# Reading a minibinder's interface with HypC

The target, bacterial hydrogenase assembly protein HypC: MCLSIPARVDEIEGNSAICTVGNSSYKASLELLTPEEVQVGDYVLIHTGFAIQKLDEVDAMETLKTFNDFKTLNEQMDQEEKDNNTHLI

The starting minibinder, 65 residues long: SRKDKIKELKERLKDFLSRLYEKIKREGDPDDEKTRIRLMLIKEIIKEIESPDFVRKMARAFRRQ

Predicted complex (target, then binder):
Amino acid sequence: MCLSIPARVDEIEGNSAICTVGNSSYKASLELLTPEEVQVGDYVLIHTGFAIQKLDEVDAMETLKTFNDFKTLNEQMDQEEKDNNTHLI
Amino acid sequence: SRKDKIKELKERLKDFLSRLYEKIKREGDPDDEKTRIRLMLIKEIIKEIESPDFVRKMARAFRRQ
């Protein structure tokens, strides 16, 4: 499954961007967008190595929060599996 | 409950992507191949969100990053 995630554009080099999500950097193609619409500091939605849409900051932050909430839920589920592994199966 | 929270989070993502899809469809040139590709990719993401395994698959993707 390919993760769709908002990322902040750190560098633009031709038709490519170096983007950051948390501590990770990703190279994304800008060929599906108009390059003049994207500047360093913008947020873009990245899917399968492509920037597919420029996002305003509010949308980017809300979407990142939603992904972080999913991460937290998975951490809780993992802990419950360990706690229940004794005899619920 | 966690099932209710998962449903709420999936709905928030789907609502966002659906609004983005409609905005691109409304504002874009339907004869532009790049616009069609962007719309197709958003539909694929919405289908992935509807998968029952989405939450676990997304969390694993975060860990691999």
């Amino acid at each position: 499954m390919c993760l769709s995630i908002p990322a902040r554009v750190d560098e633009i080099e031709g038709n490519s961007a170096i983007c950051t999500v948390g501590n990770s950097s990703y190279k994304a193609s800008l060929e599906l967008l108009t390059p003049e619409e994207v500047q360093v500091g913008d947020y873009v939605l990245i899917h399968t190595g492509f920037a597919i849409q420029k996002l305003d900051e509010v949308d980017a932050m809300e979407t990142l929060k939603t992904f972080n909430d999913f991460k937290t839920l998975n951490e809780q589920m993992d802990q419950e599996e360990k706690d229940n592994n004794t005899h619920l199966i | 409950s966690r099932k209710d929270k998962i449903k709420e989070l999936k709905e928030r993502l789907k609502d966002f992507l659906s609004r983005l899809y409609e905005k691109i469809k409304r504002e874009g040139d339907p004869d532009d191949e790049k616009t069609r590709i962007r719309l197709m990719l958003i539909k694929e993401i919405i289908k992935e969100i509807e998968s029952p395994d989405f939450v676990r698959k997304m969390a694993r993707a975060f860990r691999r990053q």

The binder's three helices cover a site combining the target's N-terminus, strand residues including His47 and Ile52, and a helix bearing Phe67 and Phe70. All structures and outcomes here are computed, not measured. Each trial mutates the baseline, meaning the best design so far.

## Around the target's N-terminus and helix

Trial 1 is p.Ile45Arg + p.Arg63Thr. Binder Ile45 rests against target Ser4 and His47, while Arg63 grazes target Asp78. The predicted effect is negative. Arg45 hydrogen-bonds to the target's Cys2 backbone, which may not repay confining a charge there, and Thr63 has no lasting partner.

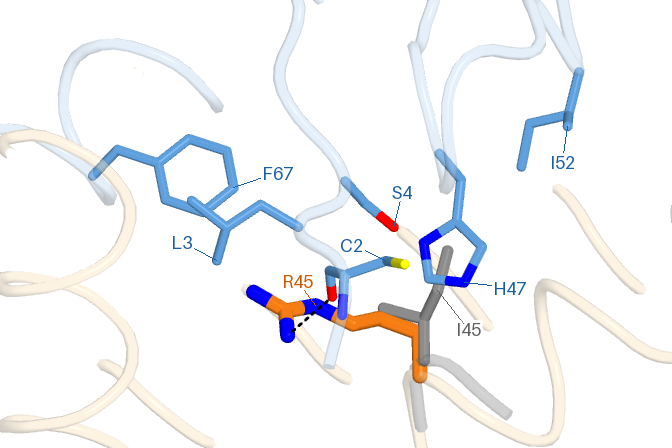
p.Ile45Arg near target Cys2, Ser4 and His47, with the old side chain gray, the new orange and target residues blue. Only one of the repeated predictions is pictured each time, with dashes for its possible hydrogen bonds; the description keeps to bonds found in a majority of the models.

In trial 2, p.Ile24Trp + p.Phe62Val, the isoleucine starts on target Gln53 and the phenylalanine on target Ile5, Phe67 and Lys71. This gives a predicted loss. Trp24 hardly engages and Val62 keeps only Lys71, so thinner packing at either site could be responsible.

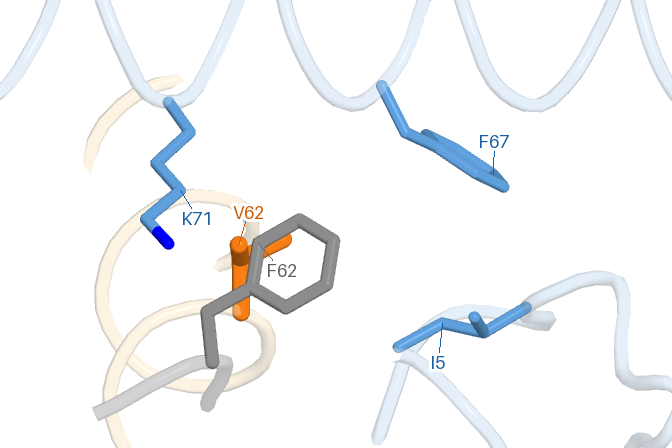
p.Phe62Val beside target Ile5, Phe67 and Lys71.

Trial 3, p.Arg2Leu + p.Phe62Leu, changes that same ring and an arginine that touches target Leu73 and pairs with Glu80. The prediction is essentially unchanged. Leu2 lies along target Leu73, Gln76 and Met77, perhaps offsetting the lost salt bridge, while Leu62 retains target Phe67 and Lys71.

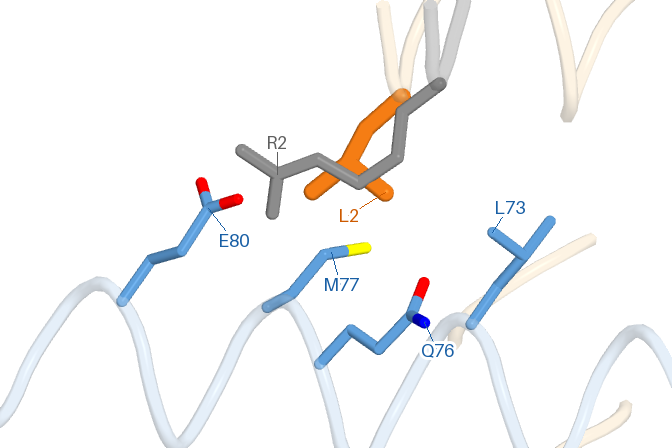
p.Arg2Leu beside target Leu73, Gln76, Met77 and Glu80.

Trial 4, p.Ala61Phe, enlarges a helix 3 residue touching target Leu3. It brings a predicted gain and joins the baseline. The ring reaches target Ile5 as well as Leu3, probably covering hydrophobic surface that a methyl group leaves open.

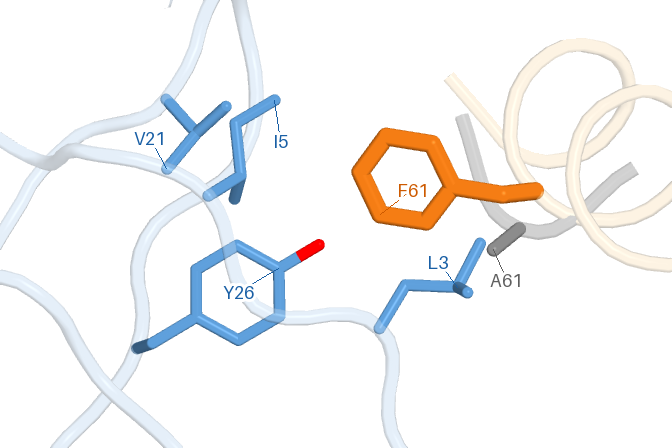
p.Ala61Phe among target Leu3, Ile5, Val21 and Tyr26.

## The Leu32 patch and the target's helical face

Trial 5 is p.Arg2Thr + p.Arg38Ser. Binder Arg2 pairs with target Glu80. Arg38, on helix 2, lies across target Leu32 and Leu33, pairs with Glu36, and hydrogen-bonds to Gln53 and the Ile52 backbone. A predicted loss follows. Thr2 touches only target Met77, and Ser38 keeps only the backbone bond. Short side chains apparently cannot replace the arginines' combined packing and charge pairing.

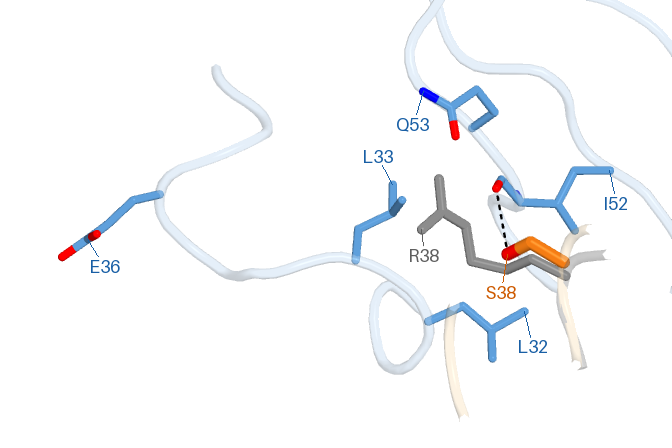
p.Arg38Ser with target Leu32, Glu36, Ile52 and Gln53.

Trial 6 combines p.Leu9Tyr + p.Lys57Leu. Binder Leu9 sits against target Thr66, Asp69 and Phe70, and Lys57 against target Met1. The predicted effect is neutral. Tyr9 gives up Thr66 and Leu57 leaves Met1, suggesting that neither contact is critical.

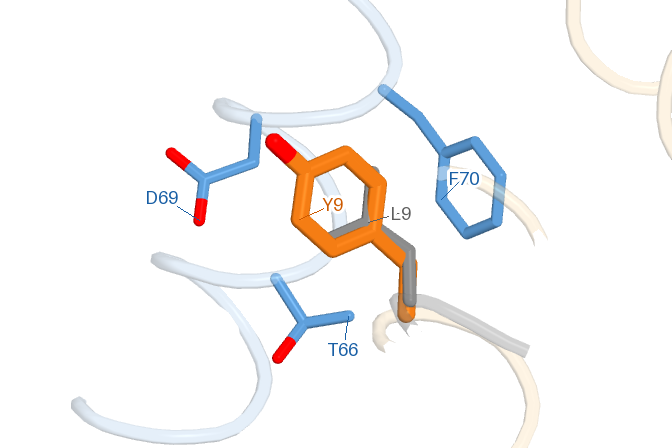
p.Leu9Tyr against target Thr66, Asp69 and Phe70.

Trial 7, p.Lys34Arg, replaces a lysine that touches target Glu31 and Leu32 and bonds to the Glu31 backbone. There is no appreciable predicted change. Arg34 retains just Leu32, so that hydrogen bond seems dispensable.

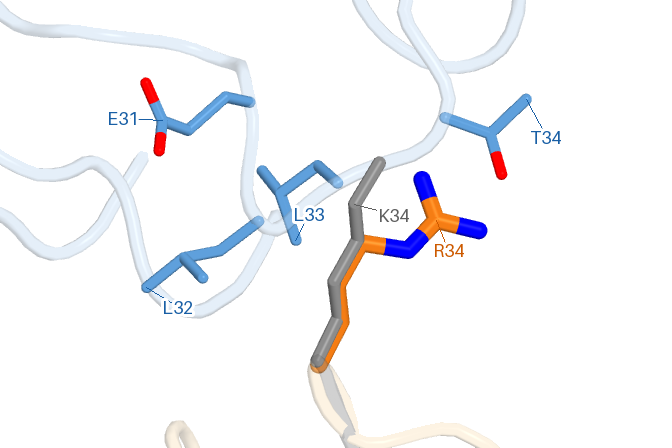
p.Lys34Arg beside target Glu31 and Leu32.

With p.Phe62Asp, trial 8 replaces a ring that in this baseline meets target Phe67, Phe70 and Lys71. The result is a predicted loss. Asp62 forms a salt bridge with Lys71 but leaves both phenylalanines. Charge pairing is probably a poor substitute for hydrophobic cover here.

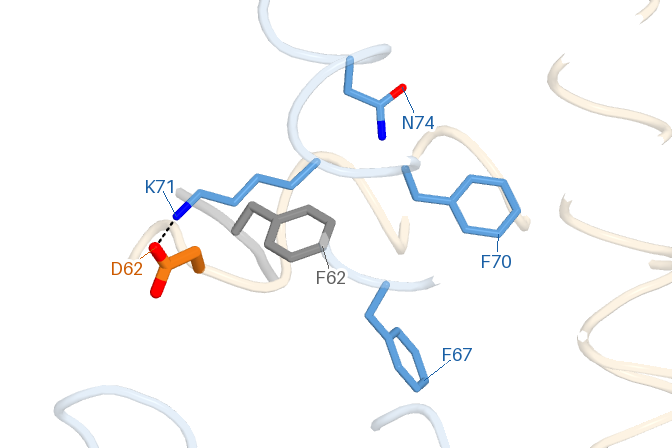
p.Phe62Asp near target Phe67, Phe70 and Lys71.

Trial 9 is p.Leu41Phe + p.Ala59Gly. Binder Leu41 contacts target His47 and Ile52, and Ala59 contacts target Asn74. The predicted effect is positive, and both mutations are carried forward. Phe41 adds target Leu32 and Phe50, binder Glu44 gains a hydrogen bond to His47, and Gly59 scarcely reaches Asn74. Broader packing by the ring is the likelier cause, although it is not tested alone.

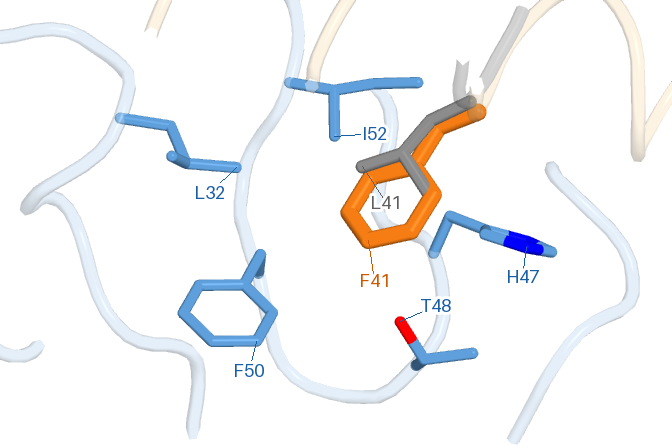
p.Leu41Phe among target Leu32, His47, Phe50 and Ile52.

Trial 10 applies p.Leu9Tyr alone, where the leucine still meets target Thr66, Asp69 and Phe70. The prediction stays level with the new baseline. Tyrosine again keeps Asp69 and Phe70, its ring apparently serving about as well as leucine.

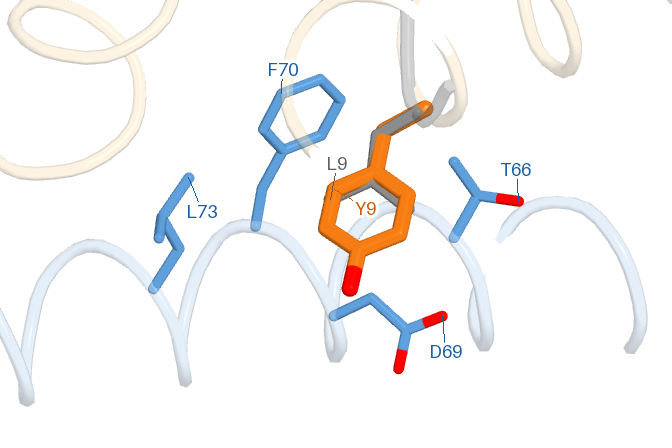
p.Leu9Tyr with target Thr66, Asp69, Phe70 and Leu73.

Trial 11 isolates p.Phe62Leu, at the ring facing target Phe67, Phe70 and Lys71. Neither gain nor loss is predicted. Leu62 settles against target Ile5, Phe70 and Lys71, suggesting that this position needs hydrophobic bulk but not necessarily an aromatic ring.

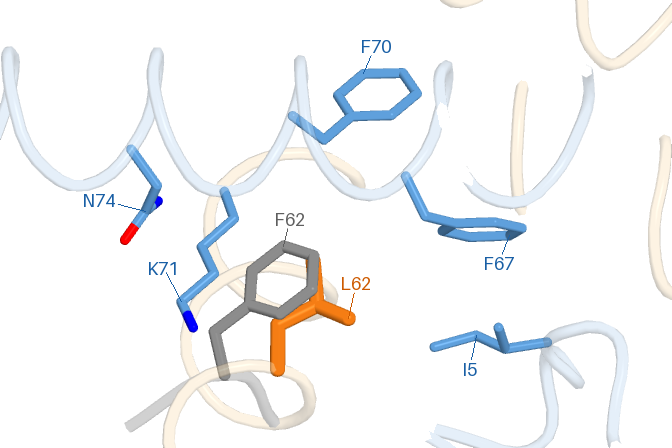
p.Phe62Leu beside target Ile5, Phe70 and Lys71.

## The binder's tail and the surface around Phe70

Trial 12 is p.Glu48Leu + p.Gln65Ser. Binder Glu48 only brushes target Cys2 and His47, whereas the terminal Gln65 hydrogen-bonds to target Asn23, Ser24 and Tyr26. The pair produces a predicted loss. Neither replacement makes much contact, and serine is probably too short to sustain the tail's bonds.

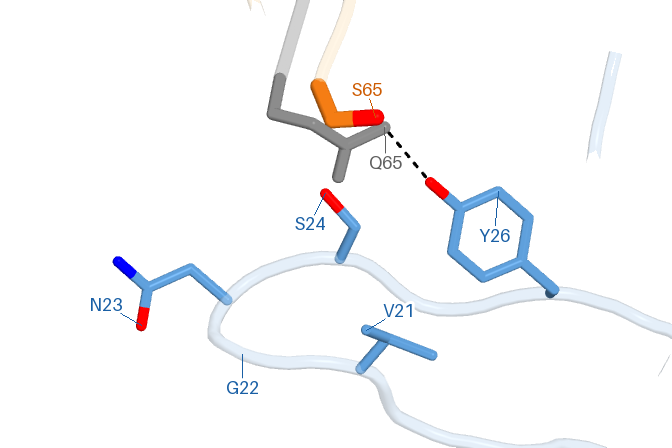
p.Gln65Ser near target Asn23, Ser24 and Tyr26.

Trial 13, p.Leu9Asp + p.Gln65Ile, changes that same glutamine and the leucine lying on target Thr66, Asp69 and Phe70. Its predicted effect is negative. Ile65 touches target Val21 but loses the hydrogen bonds. Asp9 puts a like charge beside target Asp69, whose salt bridge with binder Arg12 disappears. Either repulsion or the lost tail bonds could explain the result.

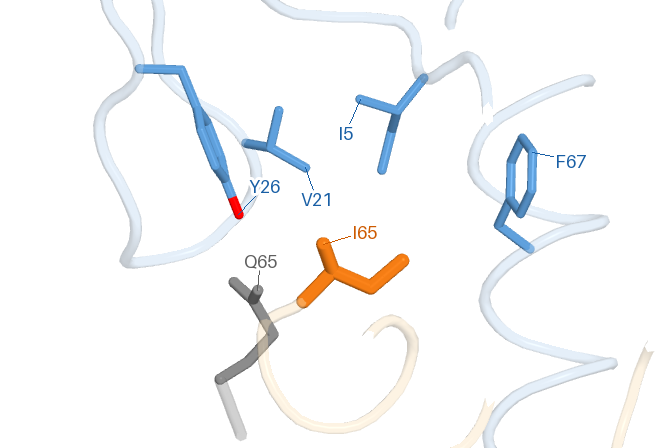
p.Gln65Ile near target Val21 and Tyr26, with the old binder laid onto the new pose.

In trial 14, p.Asp4Glu + p.Phe62Leu, the aspartate has no regular partner, and the ring meets target Phe67, Phe70 and Lys71. The predicted effect is neutral. Glu4 stays off the interface and Leu62 contacts target Ile5, Phe67 and Lys71, again consistent with leucine being an adequate substitute.

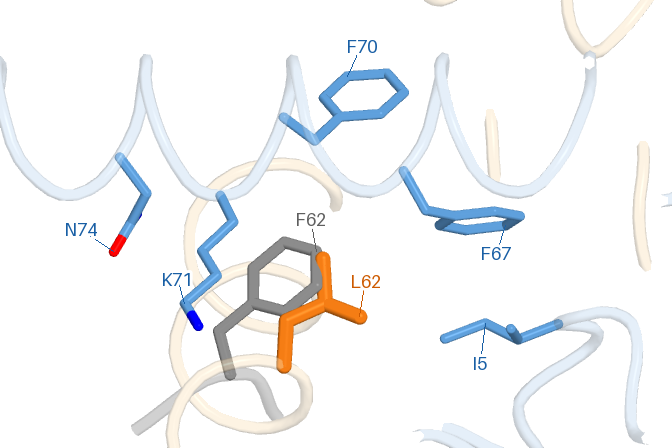
p.Phe62Leu with target Ile5, Phe67 and Lys71.

## His47 and the face of the target helix

Trial 15 is p.Glu44Ser + p.Val55Gln. Binder Glu44 hydrogen-bonds to target His47, and Val55 leans on target Met77. The outcome is a predicted loss. Ser44 falls out of contact, while Gln55 trades Met77 for a hydrogen bond to target Asn74, which presumably fails to cover what is given up.

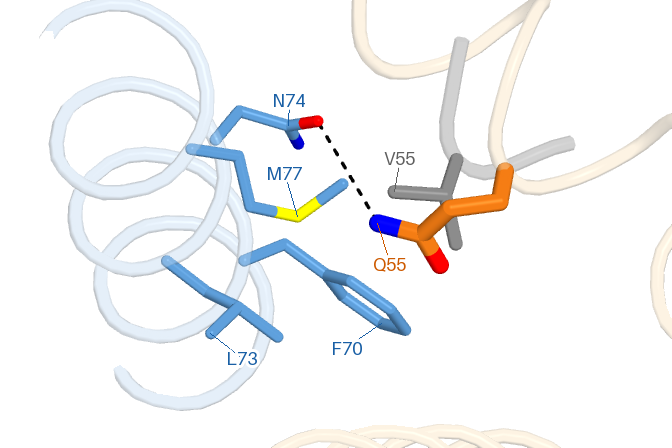
p.Val55Gln beside target Asn74 and Met77.

Trial 16, p.Ile6Trp + p.Val55Thr, alters residues resting on target Leu73 and Met77, respectively. Here the predicted effect is negative. Trp6 spreads over target Phe70, Leu73 and Met77, and Thr55 keeps Met77, so the local contacts do not explain it. The bulky indole may shift helix 1, since binder Arg12 and Leu13 both leave target Thr66.

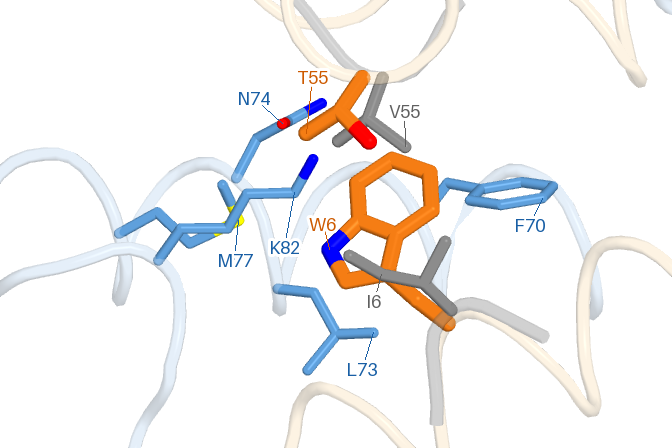
p.Ile6Trp + p.Val55Thr near target Phe70, Leu73 and Met77.

Trial 17 is p.Ile45Ala + p.Met58Val. Binder Ile45 touches target Ser4 and His47, while Met58 sits among target Leu3, Phe67 and Phe70. A predicted gain makes this the baseline. Val58 keeps the same partners and Ala45 largely withdraws, while binder Val55 and Arg56 gain hydrogen bonds to target Asn74. Smaller side chains may let the helices seat better, but neither mutation can be credited separately.

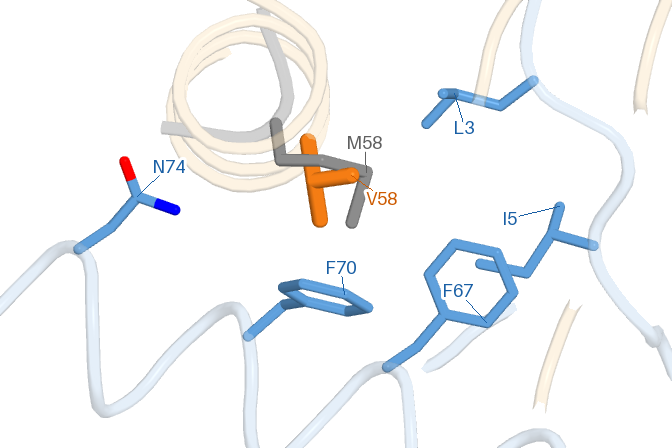
p.Met58Val among target Leu3, Phe67 and Phe70.

## The whole interface

The best design carries p.Leu41Phe + p.Ile45Ala + p.Met58Val + p.Ala59Gly + p.Ala61Phe. It shows a large predicted gain over the start, and its interface is modelled with confidence.

Its sequence: SRKDKIKELKERLKDFLSRLYEKIKREGDPDDEKTRIRLMFIKEAIKEIESPDFVRKVGRFFRRQ

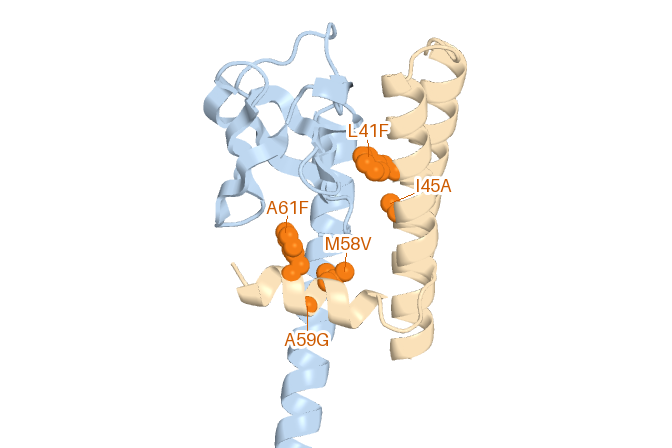
The final complex, with the target pale blue, the binder pale orange and side chains that differ from the start as orange spheres.

Against HypC, the predictions favor hydrophobic side chains sized to each position. The clearest case is a ring at binder position 61, over target Leu3 and Ile5. Position 62 takes phenylalanine or leucine, and position 9 leucine or tyrosine. Paired mutations also support Phe41 against target His47, Phe50 and Ile52, and compact Ala45 and Val58 near the target's N-terminus.

Around that core, again on paired evidence, the predictions favor keeping the binder's long polar side chains: Arg38 by target Ile52 and Gln53, Glu44 by target His47, and Gln65 by target Tyr26. They disfavor aspartate at 62, along with combinations that shorten those polar residues to serine, make position 55 polar, or introduce Asp9, Arg45 or Val62. An added contact or salt bridge does not by itself ensure a predicted gain.